The target is 30S ribosomal protein S9 from the Parcubacteria group.

Target sequence: MVKLFKADKPSFDDWSANKKRISEYFPVSKLQNIITAPLDKTSLRDKFKAEIISKGGGKNGQAEAIRLAISRALVKFDGGLKKILKSHGYLTRDARKVERKKPGLKKARRAPQWQKR

Starting nanobody (VHH) sequence: QVQLQESGGGLVQAGGSLRLSCAVSGITVSTYTMYWYRQAPGKQRELVAIILRAGSTSYADSAKGRFTISRDNTKNTVYLQMDNLKPEDTAVYYCNADNEYNDYWGQGTQVTVSS

The predicted pose of the binder on its target:
């Protein structure tokens, strides 16, 4: 769950995840960059802050889910942002995004591995 | 028929100012998110400024403090005021109108900043 709030030049320290500062909950900068990417690519970083409640899965999966949720909230705020967010792959977890991350058709080699019960 | 026509580009010395205009017909600018992009030779097109439907504005880091996007709904026109221009600002500048359904681009206007 992500709530975006309009704010005037908020710092990243104004963001929260599970009632902690975002830097405490996601201390790895790579994950922080994943989370803020929708605002970075739309140049809206200084116009919004986020309150995040994320449960389940690992920190990488949580960061990607938060990125999707922020992107959806931005589109709900202003539908004209849909195209730029979609072009970066931030509005979807679809097969096209998965295919781009898995070049070389690893799926065929995956099947023999999983048949060993 | 939707048209976005940029104007106001040209040659200017470093430290100077230009105002770009994007005159729009066929749509109402206030119902679209309006963008300025730029593309320098050999580089990827990059975002410069945004004005949202509700009127809030945002800027790329390279433009903050020097460029101002604005909108005149009675003239159906979007502007980019560019102050304190630098040689690095040399590019073709494009106006873009986008919503959930449609995406329109102008042909671009050249801005050249000499040192």
């Amino acid at each position: 769950m992500v709530k975006l709030f309009k704010a005037d030049k908020p710092s990243f320290d104004d963001w929260s995840a599970n009632k902690k500062r975002i830097s405490e909950y996601f201390p790895v900068s790579k994950l922080q960059n994943i989370i803020t990417a929708p605002l970075d690519k739309t140049s809206l970083r200084d116009k919004f802050k986020a309150e995040i409640i994320s449960k389940g899965g690992g920190k990488n999966g949580q960061a990607e889910a938060i990125r999707l949720a922020i992107s959806r909230a931005l589109v709900k705020f202003d539908g004209g942002l849909k195209k730029i967010l979609k072009s970066h792959g931030y509005l979807t977890r679809d097969a096209r995004k998965v295919e781009r991350k898995k070049p070389g058709l690893k799926k065929a080699r995956r099947a023999p591995q999983w048949q060993k019960r | 028929q939707v048209q976005l026509q940029e104007s106001g580009g040209g040659l200017v010395q470093a430290g100077g100012s230009l105002r770009l205009s994007c005159a729009v017909s066929g749509i109402t600018v206030s119902t679209y998110t309006m963008y300025w992009y730029r593309q320098a030779p050999g580089k990827q097109r990059e975002l410069v400024a945004i004005i949202l439907r509700a009127g809030s504005t945002s800027y790329a880091d390279s433009a903050k403090g020097r460029f101002t996007i604005s909108r005149d709904n009675t003239k159906n026109t979007v502007y980019l005021q560019m102050d304190n221009l630098k040689p690095e600002d040399t590019a073709v500048y494009y106006c873009n109108a986008d919503n959930e359904y449609n995406d329109y681009w102008g042909q671009g206007t050249q801005v050249t900043v000499s040192s």

All structures and binding outcomes here are computer predictions, not measurements.

## Candidate 1

Binder Leu52 (numbered sequentially, not by an antibody scheme) lies in CDR2 against target Phe77 and Asp78, while binder Tyr59 grazes target Ser43. What is the expected effect of p.Leu52Phe/p.Tyr59Leu?

Prediction: Binding is expected to diminish.

The candidate cannot be placed reliably on the target. A rigid ring may fit poorly where leucine sat, but either mutation could be responsible. The starting design remains the incumbent, the best so far.

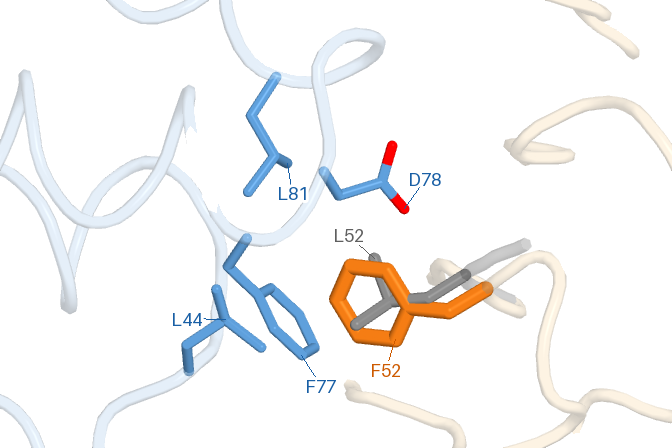
Mutation p.Leu52Phe beside target Leu44, Phe77, Asp78 and Leu81, with the old side chain gray, the new one orange and target residues blue. In every panel, a dashed line is a polar contact in that particular model; the text goes by what most predictions agree on, which may be fewer bonds.

## Candidate 2

In CDR1, binder Thr33 hydrogen-bonds to target Asp78 and rests on Gly80. Is binding diminished in the p.Thr33Asn variant?

Prediction: Yes, modelled binding is diminished.

No dependable pose emerges. Asparagine can also donate a hydrogen bond, but its longer, unbranched shape probably cannot reproduce threonine's fit. The incumbent stays.

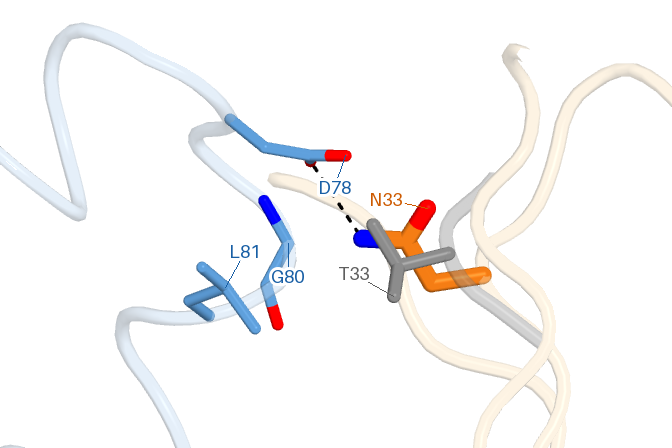
Mutation p.Thr33Asn with target Asp78, Gly80 and Leu81.

## Candidate 3

Binder Ser56 in CDR2 just reaches target Lys6, and binder Glu100 in CDR3 lies against target Gly79. Does p.Ser56Asp/p.Glu100Tyr strengthen the binder's hold?

Prediction: Yes, it strengthens computed binding.

Asp56 forms a salt bridge with target Lys6, while Tyr100 spreads across target Val75, Gly79 and Lys82. Both the charge pairing and the broader aromatic surface plausibly help, though their shares cannot be separated. This candidate becomes the incumbent.

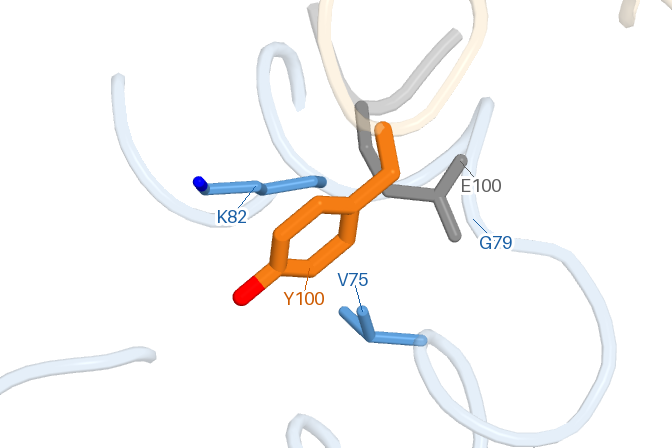
Mutation p.Glu100Tyr with target Val75, Gly79 and Lys82.

## Candidate 4

Binder Thr33 still bonds to target Asp78 and sits against Gly80. Should p.Thr33Leu go into an affinity-maturation round?

Prediction: No; it is predicted to undermine binding severely.

The complex has no trustworthy arrangement. Leucine lacks the hydroxyl and brings nonpolar bulk next to a carboxylate. Together with the asparagine result, this suggests that the site needs a compact hydrogen-bond donor. Thr33 is kept.

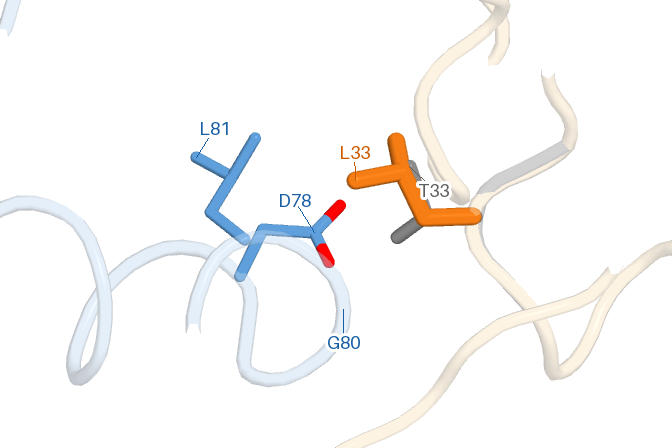
Mutation p.Thr33Leu overlaid on the incumbent's pose, with target Asp78, Gly80 and Leu81.

## Candidate 5

Binder Asp56 pairs with target Lys6, and binder Tyr59 skims target Ser43. Does p.Asp56Asn/p.Tyr59Leu damage binding?

Prediction: It does; modelled binding suffers.

Asn56 hardly meets Lys6, Leu59 stays marginal at Ser43, and binder Leu52 loses its packing against target Leu81. Asparagine has roughly aspartate's shape without its charge, so the missing salt bridge is a likely cause, although Leu59 may contribute. Neither mutation is kept.

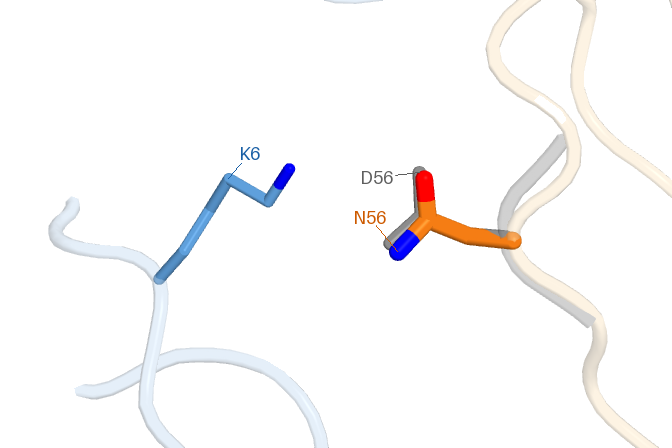
Mutation p.Asp56Asn with target Lys6.

## Candidate 6

In the incumbent, Leu52 contacts target Asp78 and Leu81. Its CDR2 neighbour Ser58 hydrogen-bonds to the backbone of target Ser43 and nestles against Ser43 and Leu44. How should p.Leu52Tyr/p.Ser58Tyr affect binding?

Prediction: It is expected to diminish binding greatly.

The new contacts cannot be assigned with confidence. Two large rings may crowd a stretch of CDR2 that lies close to the target. The incumbent stands.

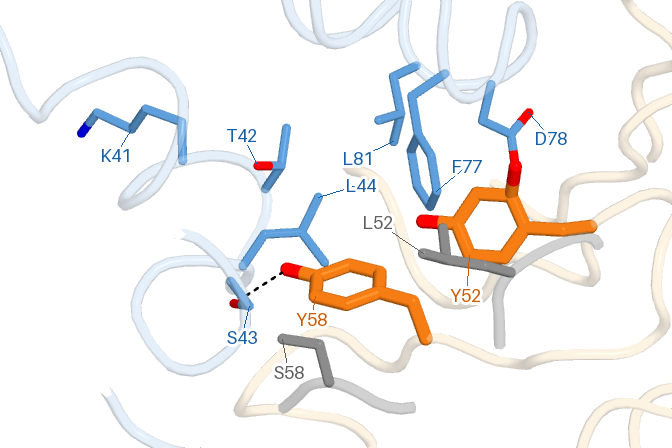
Mutations p.Leu52Tyr/p.Ser58Tyr with target Lys41 to Leu44, Phe77, Asp78 and Leu81.

## Candidate 7

Binder Leu52 again starts against target Asp78 and Leu81, and binder Ser58 against target Ser43 and Leu44. Is binding diminished with p.Leu52Pro/p.Ser58Asp?

Prediction: Yes, predicted binding is sharply diminished.

No convincing pose is found. Proline could distort the CDR2 backbone, and aspartate would bring a charge where a small hydroxyl met the target's backbone. Both mutations are dropped.

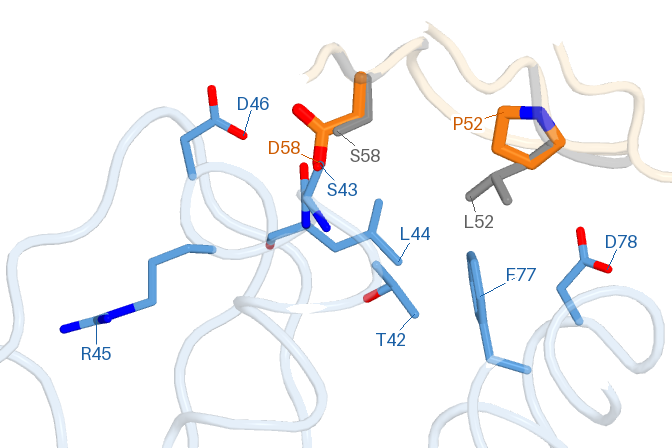
Mutations p.Leu52Pro/p.Ser58Asp overlaid on the incumbent's pose, with target Thr42 to Asp46, Phe77 and Asp78.

## Candidate 8

In CDR2, binder Ile50 leans on target Thr42, while binder Arg53 lies against target Asp78 and makes a backbone hydrogen bond to it. Does p.Ile50Ala/p.Arg53Lys tighten the hold?

Prediction: No, computed binding gets much weaker.

The binder's placement becomes uncertain. Alanine removes nonpolar surface, and lysine keeps the positive charge but lacks arginine's flat guanidinium group. Which change matters is unresolved, and the incumbent remains.

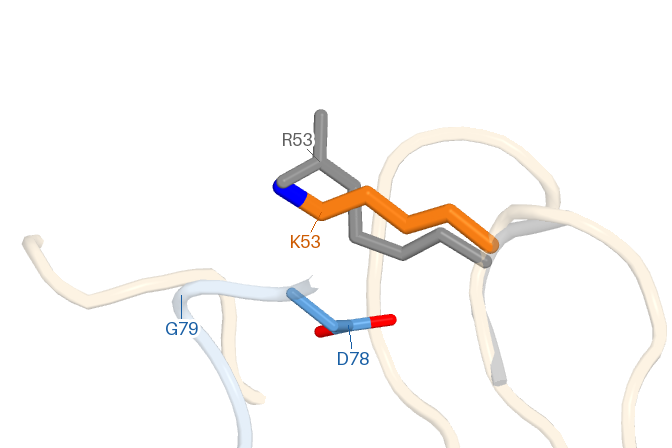
Mutation p.Arg53Lys with target Asp78 and Gly79.

## Candidate 9

Binder Asp56 holds its salt bridge to target Lys6, and binder Tyr59 lightly touches target Ser43. Should p.Asp56Tyr/p.Tyr59Asn be taken forward?

Prediction: No; it seems to undermine modelled binding.

Tyr56 hydrogen-bonds to target Lys6 and lies against Lys6 and Phe77, while Asn59 only brushes Ser43. The added packing may not repay the lost charge pair, though the change at position 59 could also carry a cost.

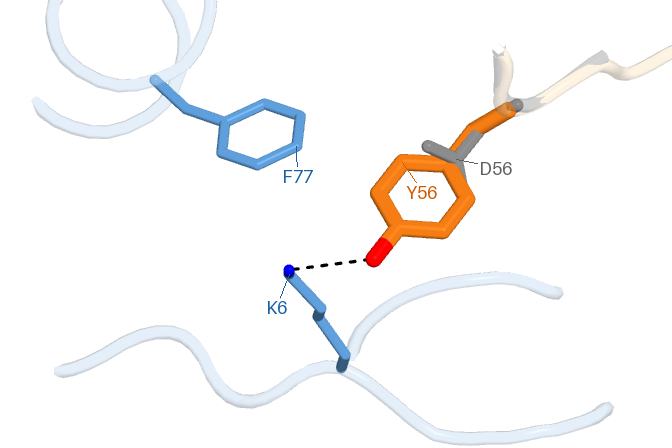
Mutation p.Asp56Tyr with target Lys6 and Phe77.

## Candidate 10

Binder Asp103 in CDR3 lies along target Lys83 and forms a salt bridge with it. Does p.Asp103Phe harm binding?

Prediction: It doesn't; predicted binding is about the same.

Phe103 keeps the packing against Lys83 without the salt bridge, and binder Arg53 loses its packing against target Asp78. Contact between the ring and lysine's hydrocarbon chain may compensate, or this salt bridge may be worth little. The incumbent keeps Asp103.

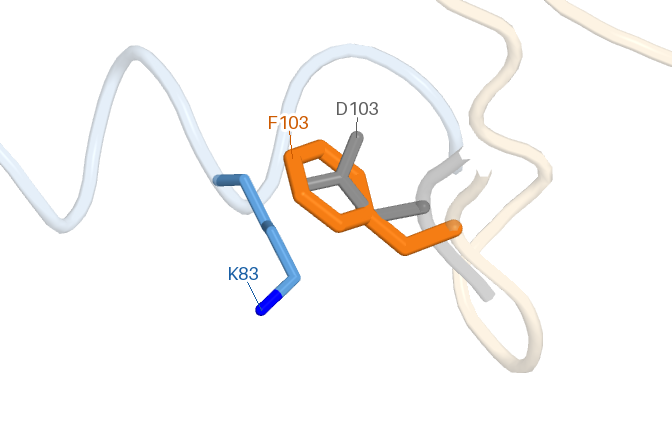
Mutation p.Asp103Phe with target Lys83.

## Candidate 11

Binder Ser58 bonds to the backbone of target Ser43 and touches Leu44, while binder Tyr100 covers target Val75, Gly79 and Lys82. What effect is expected from p.Ser58Val/p.Tyr100Phe?

Prediction: A large loss of binding is expected.

There is no reliable complex to inspect. Branched valine may be too bulky beside Ser43, whereas phenylalanine preserves the ring at position 100. Each mutation removes a hydroxyl, however, so neither can be cleared. The incumbent is unchanged.

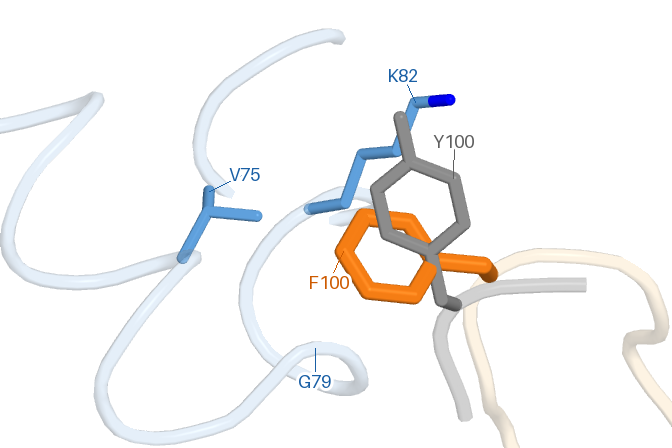
Mutation p.Tyr100Phe with target Val75, Gly79 and Lys82.

## Candidate 12

Binder Tyr35 in CDR1 hydrogen-bonds to the backbone of target Gly80, and binder Tyr59 grazes target Ser43. Is binding diminished in the p.Tyr35Glu/p.Tyr59His variant?

Prediction: Yes, computed binding falls steeply.

The pose is too uncertain to read. Glutamate may be poorly suited to the nonpolar surroundings of target Leu81 and Ile84, although the effect of His59 is not separated out. Neither mutation advances.

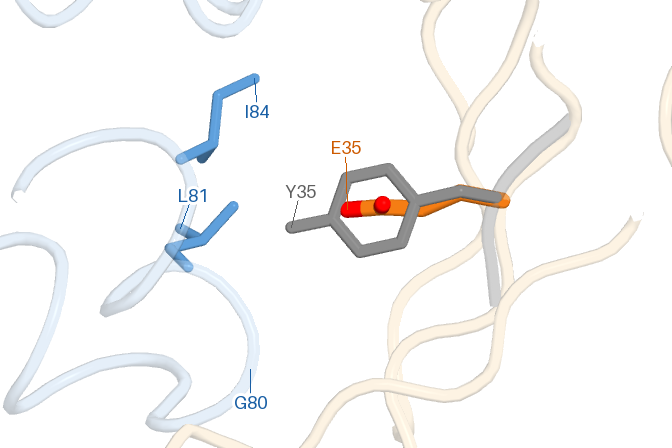
Mutation p.Tyr35Glu overlaid on the incumbent's pose, with target Gly80, Leu81 and Ile84.

## Candidate 13

In CDR3, binder Asp98 rests on target Gly80, and binder Asn99 skims target Gly79 and Gly80. Does p.Asp98Phe/p.Asn99Ile strengthen binding?

Prediction: No, modelled binding becomes far weaker.

No credible docking arrangement results. Glycines have no side chains, so a partner can approach their backbone closely, and bulky replacements on the binder may prevent that approach. The incumbent holds.

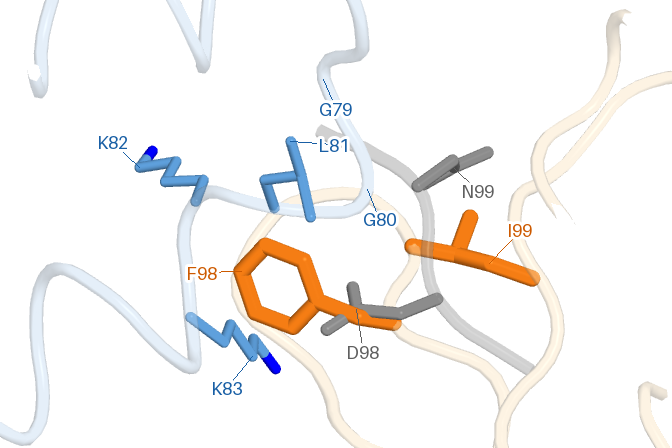
Mutations p.Asp98Phe/p.Asn99Ile overlaid on the incumbent's pose, with target Gly79 to Lys83.

## Candidate 14

Binder Tyr35 bonds to the backbone of target Gly80, and binder Leu52 fits against target Asp78 and Leu81. Does p.Tyr35Asn/p.Leu52Ile belong in an affinity-maturation round?

Prediction: No; it is predicted to undermine binding badly.

The interface cannot be modelled with confidence. Asparagine is polar yet probably too short to replace tyrosine's bond, and isoleucine branches nearer the backbone than leucine, which may spoil the fit. Both are set aside.

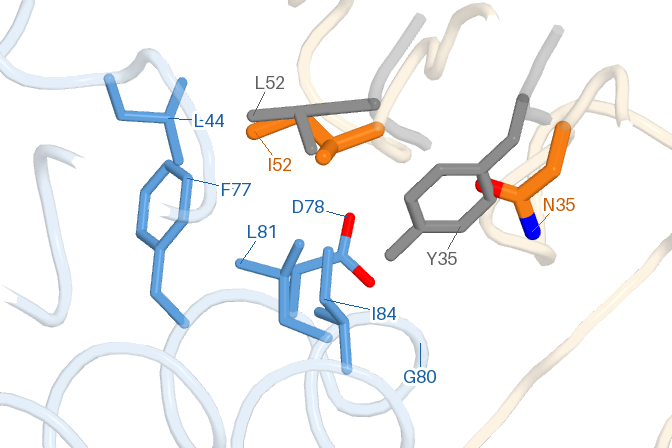
Mutations p.Tyr35Asn/p.Leu52Ile with target Leu44, Phe77, Asp78, Gly80, Leu81 and Ile84.

## Candidate 15

Binder Ile50 contacts target Thr42, and binder Asp98 contacts target Gly80. Does p.Ile50Ser/p.Asp98Ala damage binding?

Prediction: It doesn't; predicted binding improves.

Ser50 makes no consistent target contact, Ala98 lightly touches target Gly80 and Lys83, and binder Tyr100 gains a backbone hydrogen bond to target Lys82. A small, uncharged residue at position 98 may let CDR3 settle better on the helix, though this pair alone cannot show that. Both mutations enter the new incumbent.

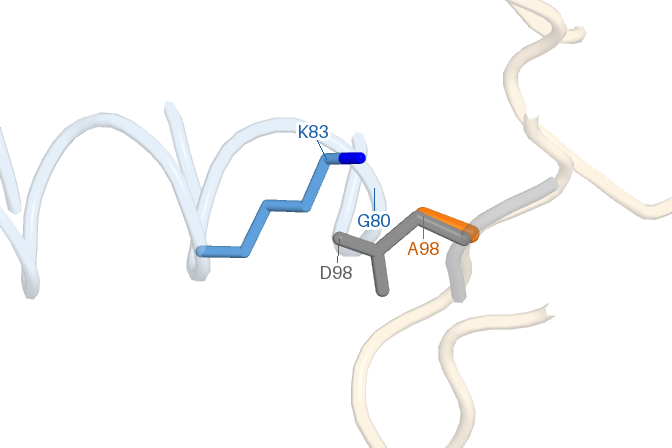
Mutation p.Asp98Ala with target Gly80 and Lys83.

## Candidate 16

Binder Tyr35 now lies against target Ile84 as well as bonding to the Gly80 backbone. Binder Ser58 touches target Ser43 without its earlier hydrogen bond. What should p.Tyr35Ile/p.Ser58Gly do to binding?

Prediction: It is expected to enhance binding.

Ile35 only grazes Ile84, and Gly58 skims target Ser43 and Leu44. Elsewhere, binder Tyr59 gains a backbone-to-backbone hydrogen bond with Ser43 and binder Ala98 settles onto Gly80, while binder Tyr100 loses its backbone bond to target Lys82. Smaller side chains may allow the two backbones to draw closer. This candidate takes over as incumbent.

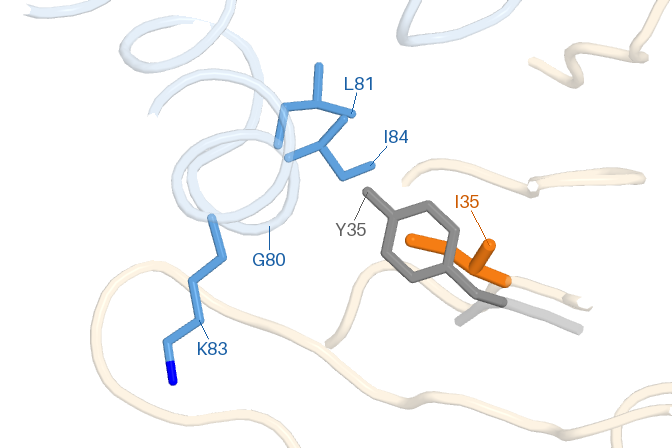
Mutation p.Tyr35Ile with target Gly80, Leu81, Lys83 and Ile84.

## Candidate 17

Binder Ser50 now makes faint contact with target Thr42. Does p.Ser50Ile, a return to the starting residue, strengthen the hold?

Prediction: Yes, it strengthens modelled binding.

Ile50 lightly touches target Thr42, Ser43, Leu44, Leu81 and Ile84, probably filling a partly nonpolar space between loop and helix. This hints that Ala98 drove the gain in candidate 15, although the surrounding residues have since changed. Ile50 joins the incumbent.

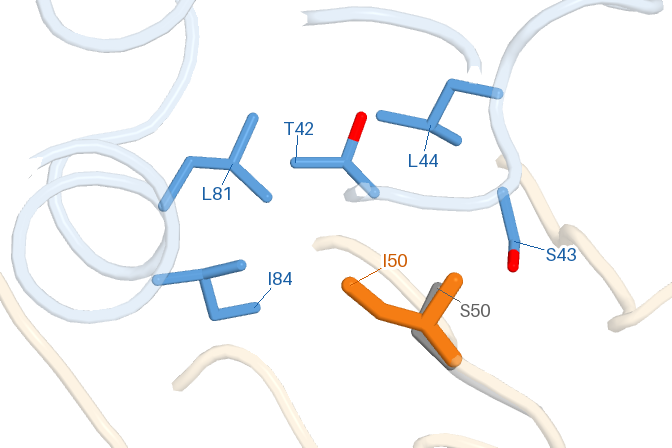
Mutation p.Ser50Ile with target Thr42, Ser43, Leu44, Leu81 and Ile84.

## Candidate 18

Binder Leu52 now nestles among target Leu44, Phe77, Asp78 and Leu81, while binder Ala54 in CDR2 just reaches target Lys6 and Phe77. Is binding diminished with p.Leu52Tyr/p.Ala54Tyr?

Prediction: Yes, computed binding is greatly diminished.

Tyr52 hydrogen-bonds to the backbones of target Thr42 and Ser43 and keeps leucine's packing partners except Phe77, which Tyr54 only brushes. Binder Arg53 gains a salt bridge with target Asp78, and binder Thr57 a backbone hydrogen bond to target Lys47. These contacts do not explain so large a loss, though strain from fitting the rings is possible. The incumbent stays.

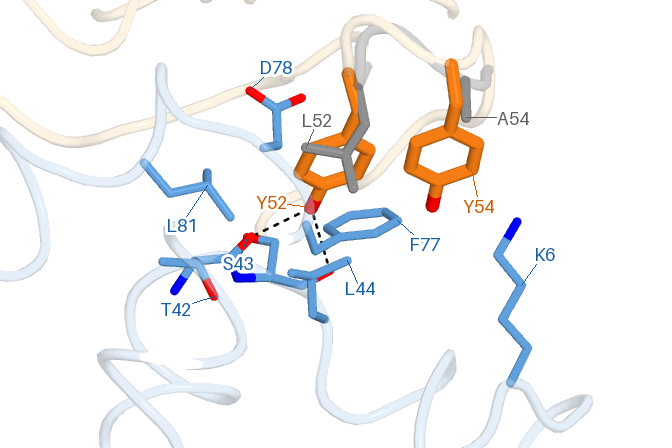
Mutations p.Leu52Tyr/p.Ala54Tyr with target Lys6, Thr42 to Leu44, Phe77, Asp78 and Leu81.

## Candidate 19

Binder Leu52 occupies the hollow lined by target Leu44, Phe77, Asp78 and Leu81. Should p.Leu52Gly be carried forward?

Prediction: No; it seems to undermine predicted binding severely.

Gly52 retains only a glancing contact with Asp78, and new packing between binder Ile35 and target Ile84 does not make up for it. Removing the side chain probably empties a hydrophobic pocket and may also loosen CDR2.

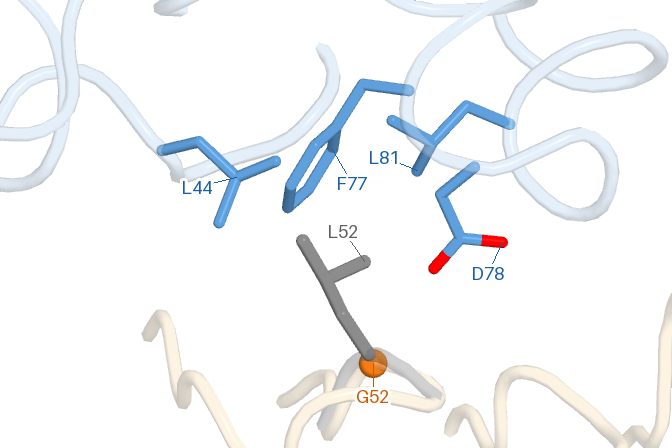
Mutation p.Leu52Gly with target Leu44, Phe77, Asp78 and Leu81.

## What the predictions favor

The best design is candidate 17, which carries p.Tyr35Ile/p.Ser56Asp/p.Ser58Gly/p.Asp98Ala/p.Glu100Tyr. Its interface is confidently modelled, and its predicted binding is far better than the starting design's.

Final sequence: QVQLQESGGGLVQAGGSLRLSCAVSGITVSTYTMIWYRQAPGKQRELVAIILRAGDTGYADSAKGRFTISRDNTKNTVYLQMDNLKPEDTAVYYCNAANYYNDYWGQGTQVTVSS

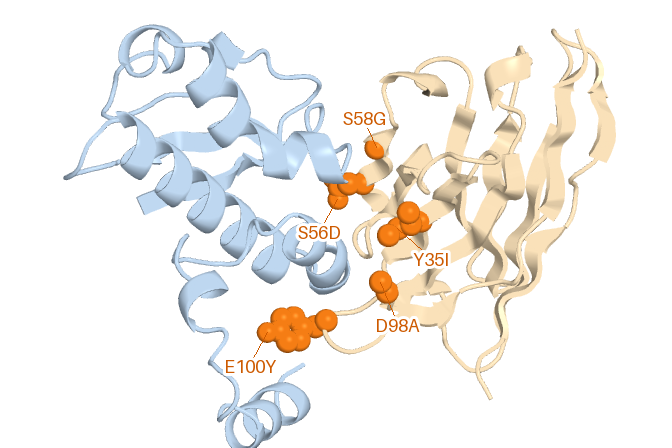
The final complex, with the target pale blue, the binder pale orange and side chains that differ from the start as orange spheres.

The predictions favor a binder centred on the target surface around Asp78. The clearest needs, each supported by single mutations, are binder Leu52 in the pocket formed by target Leu44, Phe77, Asp78 and Leu81, the compact hydroxyl of binder Thr33 bonded to Asp78, and nonpolar Ile50 nearby. Binder Arg53 adds a backbone hydrogen bond to Asp78.

Around this core, evidence from paired mutations favors an acidic binder residue at 56 facing target Lys6, tyrosine at 100 across target Val75, Gly79 and Lys82, nonpolar isoleucine at 35, and very small residues at 58 and 98. The salt bridge from binder Asp103 to target Lys83 appears replaceable, while that from framework Lys64 to target Asp46 is untested.

The predictions disfavor replacing binder Thr33 or Leu52. With less certainty, they also argue against removing the charge at 56, enlarging 58 or 98, and placing a short polar or acidic side chain at 35. Overall, they favor a close fit with small residues where the backbones meet over added bulk or extra hydrogen bonds.